The target is a DUF4864 domain-containing protein from Alphaproteobacteria.

Target sequence: MKHMFRWVAVGLLMGLCATTAGAQGDPAQATVKRVIQEQLSAFAQGDKTGAYSYAAPVIQQRFSNPDIFMQMVTSGYPALISPKIVDFKDYEIRGGRVEQDVMIIASDGSAWMAHYSLQQMEDGLWRISGCWLEKLPGGFV

Starting nanobody, numbered sequentially: QVQLQESGGGLVQPGGSLRLSCAASGSTSGIDYRGWYRQPPGKQREWVATILESGSLYYADSVKGRFAISRDNAKNTVYLQMNDLKPEDTAVYYCNALRGRVLSWGQGTQVTVSS

The predicted pose of the binder on its target:
């Protein structure tokens, strides 16, 4: 229910195709993975300022400070709070944008696919511009 | 659809050992994850251990060093070896599997650690 407050970055335009030959160790994907991991760590530690710092301007404009941002996360994205398994799945790189799917196993055993969107800022840093949680079927009965 | 059946639970003294089994049947190809959870009396279900398709192993801090998850792909079975059992390990133990982006759960097996 709470994942109804999800954010989806709509920016999948046909851009430059960055087909990576020899995709092992793709620097952009490796950096995006680290950003996501660090934000999840900040959520788990209650570090609202740190968690907010990874959000792109489009998110920060909608949620104007770390307190409001964290209220949105805790009410709408509880599966991102201290997940037990974080497994990075498929990704797509399009210029200064990355779409990254992340399988989340929550502490109660529920499974989610987190659909992350990230943008590279002018200073070269990557920030999270959107996240949509898809609850996978097959809950405990 | 994966069907899962746990076995191997029972009564054991503190310090003892048990091995739980989780046999999978039905559509068993393409399982991403197999895991163990437990529900202690009067408490919520909690994660115990996971084995990924890759073979990577993950454990809850409370069981690390005492429990070992393993699998036998020929039998479509996952095991939980539980050593140095303590009263706080008393719970119903459930296995699960993620296949085709769908979770399946077993019915549970009781483990009781009591003198």

All structures and outcomes here are computed, and none comes from an experiment.

## Trial 1

What happens when the binder's CDR3 residue Leu103 becomes Gln? The modelled interaction gets much stronger, and this becomes the running best. Leucine lies against the target's Ser110, Ala111 and Gly138. Glutamine keeps the Gly138 contact and a backbone hydrogen bond with target Pro137, and adds a hydrogen bond to target Leu136's backbone. Binder Tyr37 also gains a backbone partner, while binder Arg45 loses one. The amide probably suits the loop's exposed backbone.

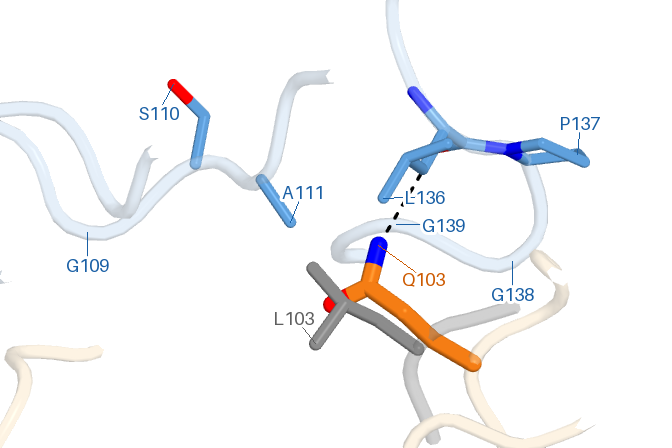
Leu103 to Gln near target Leu136, Pro137 and Gly138, with the old side chain gray, the new one orange and the target blue. Only one of the repeated predictions is pictured each time, with dashes for its possible hydrogen bonds; the text counts only contacts that most of the models share.

## Trial 2

How does Tyr33 to Gly, in the binder's CDR1, fare? It is strongly disfavored by the calculation. Tyrosine covers the target's Met103 and Ile105, whereas glycine makes no lasting contact, probably leaving this hydrophobic patch underfilled.

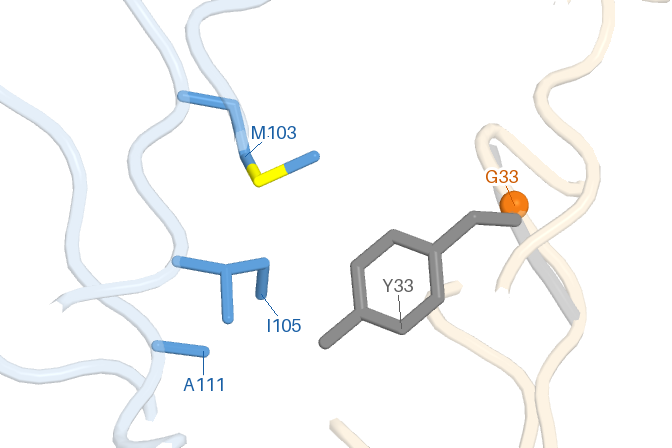
Tyr33 to Gly beside target Met103 and Ile105.

## Trial 3

What about Val102 to Trp in the binder's CDR3? The variant is expected to be a weaker binder. Valine only grazes target Pro137, while tryptophan rests against both Pro137 and Gly138. The added contact does not explain the loss.

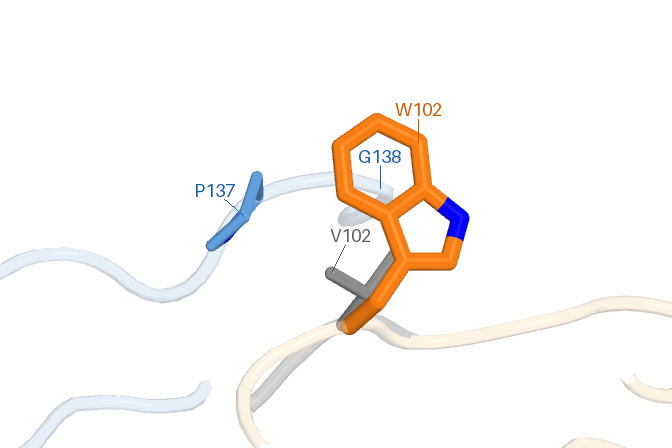
Val102 to Trp beside target Pro137 and Gly138.

## Trial 4

What follows from the binder mutations Tyr58 to Arg in CDR2 and Gln103 to Glu? The pair is computed to be highly unfavorable. Tyr58 had touched target Ile85, and Gln103 had bonded to the target's loop, but the variant cannot be placed reliably. Glutamate lacks glutamine's side-chain hydrogen bond donor, which may matter, though either mutation could be responsible.

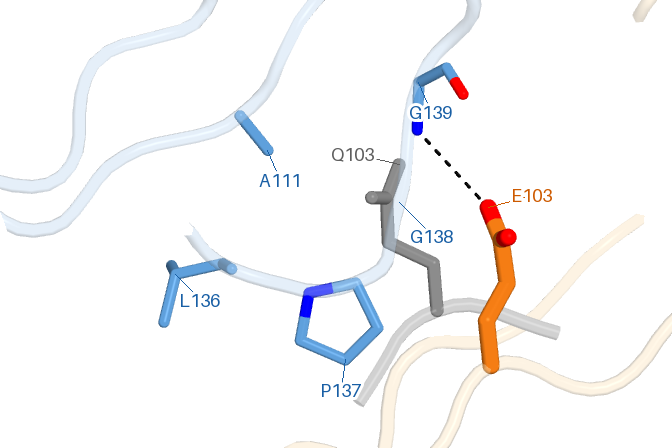
Gln103 to Glu near target Leu136, Pro137 and Gly138.

## Trial 5

How does the binder respond to Tyr33 to Asn with Leu52 to Glu in CDR2? The calculation heavily disfavors them, and the binding arrangement becomes uncertain. Tyr33 had covered target Met103 and Ile105, and Leu52 had met target Ile85 and Asp87. Lost hydrophobic cover and an acid near Asp87 are both plausible causes.

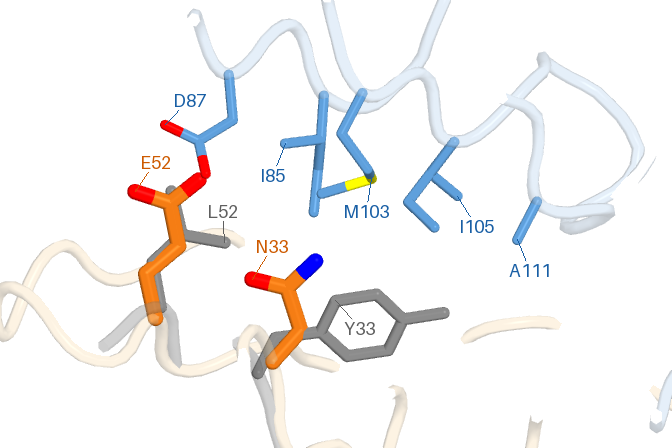
Tyr33 to Asn and Leu52 to Glu, overlaid on the earlier pose near target Asp87, Met103 and Ile105.

## Trial 6

And the binder's Tyr33 to Met? This is expected to be a stronger binder and becomes the running best. Methionine keeps the contacts with target Met103 and Ile105, while binder Asp32 now reaches Met103 and binder Gln103 reaches target Ala111. A flexible hydrophobic chain may cover the patch while letting its neighbors settle closer.

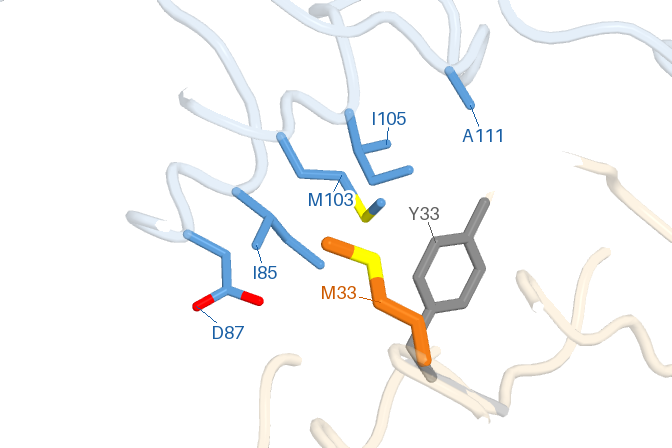
Tyr33 to Met beside target Met103, Ile105 and Ala111.

## Trial 7

What does the binder's Leu52 to Lys do? The modelled interaction gets weaker. Lysine keeps leucine's contact with target Asp87 and adds a salt bridge to it. However, binder Asp32 now sits near that same acid, and binder Trp47 loses target Ile85. These costs may outweigh the new charge pair.

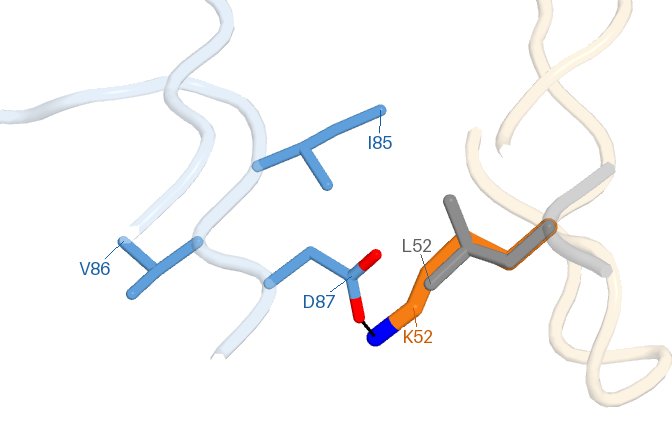
Leu52 to Lys beside target Ile85 and Asp87.

## Trial 8

What if the binder takes Leu52 to Arg and, in CDR3, Arg101 to Asp? A much weaker binder is expected, with no dependable pose. Leu52 had touched target Asp87, while Arg101 had formed salt bridges with target Asp101 and Glu134 and leaned on Met113. An aspartate facing those acids would probably be repelled, although its effect is not isolated.

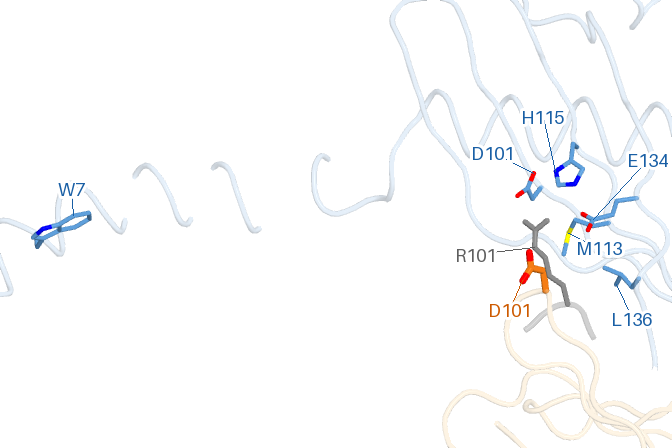
Arg101 to Asp near target Asp101, Met113 and Glu134.

## Trial 9

How do the binder's Tyr58 to Leu and CDR3 Leu98 to Phe work out? Together they are computed to be very unfavorable. The nanobody adopts a different pose: position 58 leaves target Ile85 for Gln71 and Met72, and position 98 leaves target Met103, Ala111 and Leu136 for Gln61 and Arg62. Phenylalanine may be too bulky for the original site, but both residues changed.

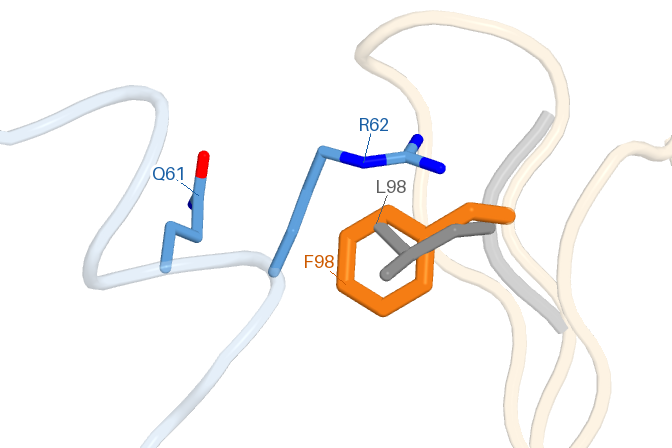
Leu98 to Phe near target Gln61 and Arg62, with the old binder overlaid on the variant's pose.

## Trial 10

What comes of Tyr58 to Met with Arg101 to Ser in the binder? The modelled interaction gets far weaker, and no trustworthy complex emerges. The ring that met target Ile85 is gone, and serine cannot replace arginine's salt bridges to target Asp101 and Glu134. Either loss could contribute.

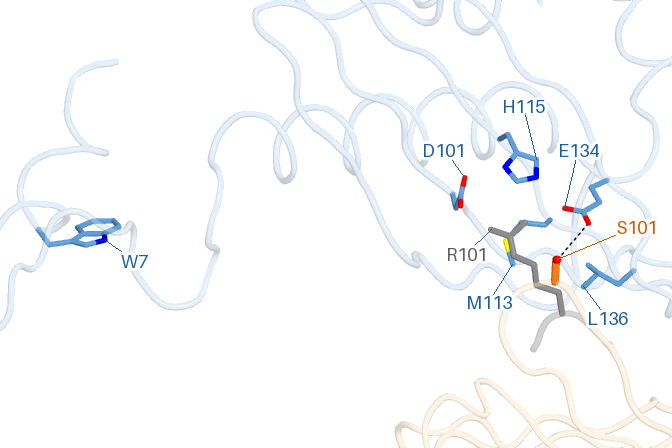
Arg101 to Ser near target Asp101, Met113 and Glu134.

## Trial 11

And the binder's Leu98 to Glu with Arg101 to Gly? The calculation strongly disfavors this pair, leaving its placement unresolved. Glutamate brings charge where leucine met the target's nonpolar Met103, Ala111 and Leu136, and glycine removes the partner for the target's acids. Both plausibly hurt.

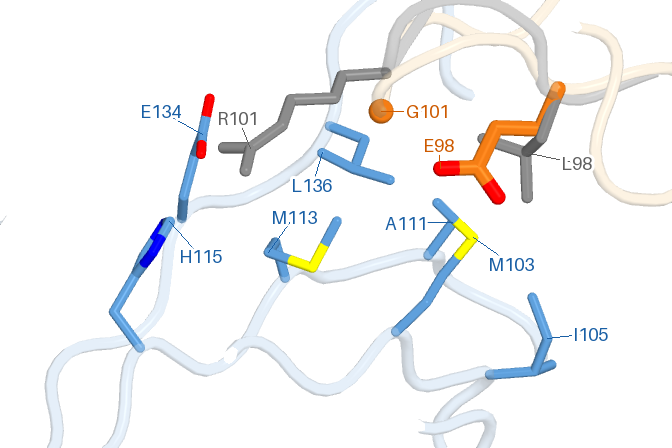
Leu98 to Glu and Arg101 to Gly, overlaid on the earlier pose near target Met103, Glu134 and Leu136.

## Trial 12

What is the effect of the binder's Leu98 to Val and Val102 to Thr? The modelled interaction is about the same, so the running best stays. Val98 retains only target Met103, and Thr102 skims target Pro137 as valine did. Binder Gln103 loses target Ala111 and its bond to Pro137, perhaps offset by binder Leu52 and Arg101 reaching target Ile85 and Leu136, respectively.

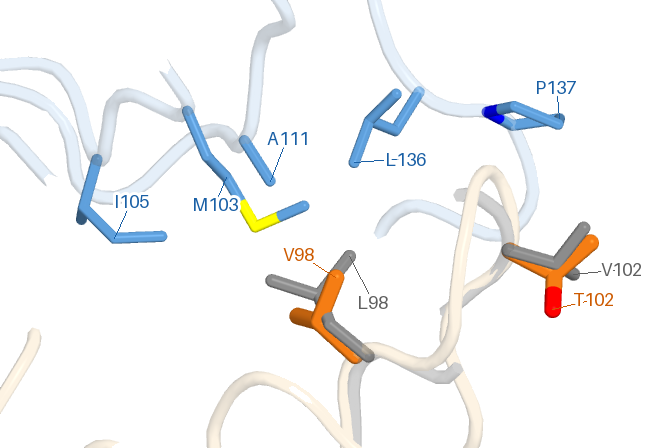
Leu98 to Val and Val102 to Thr near target Met103, Leu136 and Pro137.

## Trial 13

How does the binder's Tyr58 to His compare? The calculation shows no real preference, and tyrosine stays. Histidine still rests on target Ile85, which binder Leu52 now also touches. A smaller ring seems sufficient here.

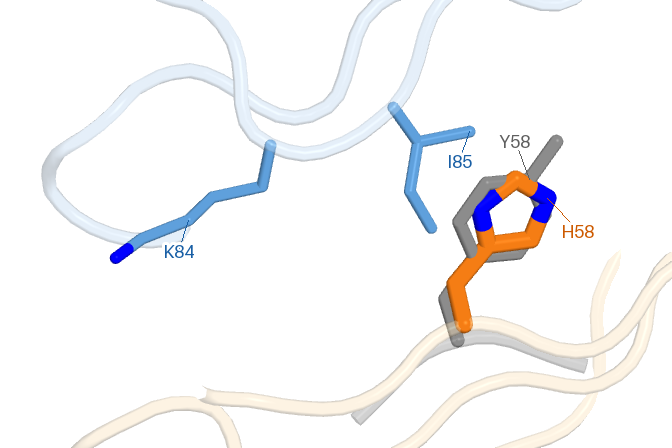
Tyr58 to His beside target Lys84 and Ile85.

## Trial 14

What happens with Thr50 to Tyr in the binder's CDR2? The mutation is computed to be highly unfavorable. Tyrosine keeps threonine's contact with target Ile85 and extends to Ile105. The contacts offer no explanation, though a large ring could crowd its neighbors.

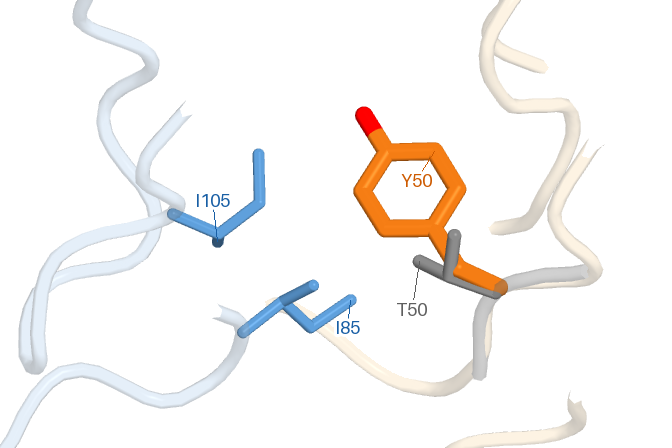
Thr50 to Tyr beside target Ile85 and Ile105.

## Trial 15

What about the binder's Gln103 to Arg? The variant is expected to be a far weaker binder, and its pose is uncertain. Glutamine had fitted against target Ala111 and Gly138 while bonding to the backbone of Leu136 and Pro137. Arginine also donates hydrogen bonds, so its length or charge is the likelier problem.

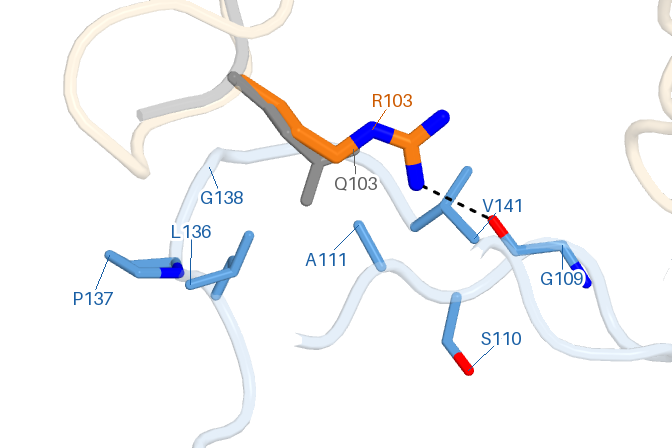
Gln103 to Arg near target Ala111, Leu136, Pro137 and Gly138.

## Trial 16

How do Leu98 to Ile and Gly100 to Lys, both in the binder's CDR3, fare? The pair is favored by the calculation and becomes the running best. Isoleucine keeps target Met103 and Leu136 but gives up Ala111, and binder Met33 gains target Asp87. Neither glycine nor lysine at 100 touches the target consistently. The contacts do not clearly explain the gain, and neither mutation can take sole credit.

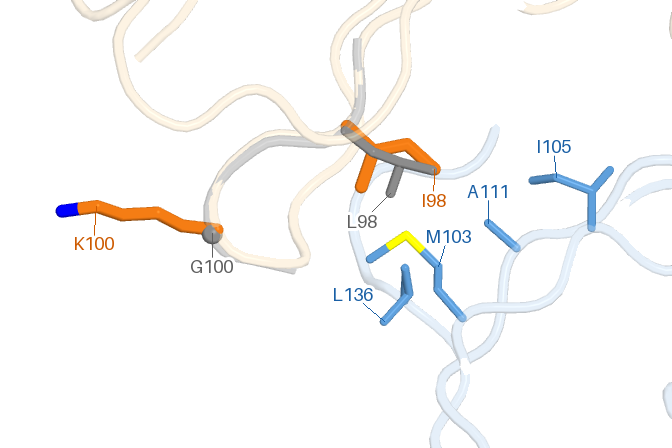
Leu98 to Ile and Gly100 to Lys, with target Met103, Ala111 and Leu136.

## What the target wants

The best design carries Tyr33 to Met, Leu98 to Ile, Gly100 to Lys and Leu103 to Gln. It has a confidently modelled interface and is expected to be a much stronger binder than the start.

Final sequence: QVQLQESGGGLVQPGGSLRLSCAASGSTSGIDMRGWYRQPPGKQREWVATILESGSLYYADSVKGRFAISRDNAKNTVYLQMNDLKPEDTAVYYCNAIRKRVQSWGQGTQVTVSS

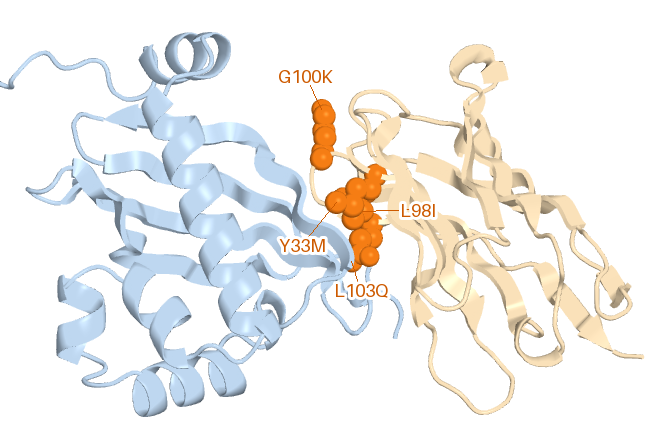
The final complex, with the target pale blue, the binder pale orange and the mutated side chains as orange spheres.

The predictions favor hydrophobic cover over the target's Met103, Ile105 and Leu136, with methionine at binder position 33 and a medium aliphatic residue at 98. At binder position 103 they favor glutamine, a neutral hydrogen bond partner for the target's loop backbone. Binder Arg101 pairs with target Asp101 and Glu134 and appears worth keeping, though it was only replaced alongside other mutations.

Around target Ile85 and Asp87, the calculation supports binder Thr50, Leu52 and either tyrosine or histidine at 58. The binder's unmutated framework residues Tyr37, Arg45, Trp47 and Trp105 complete the interface, meeting target Gly109, Phe140, Lys84 and Gly138.

The predictions disfavor glycine at binder position 33, large rings at 50 or 102, lysine at 52 and arginine at 103. Extra contact or a new salt bridge does not by itself make the modelled interaction stronger.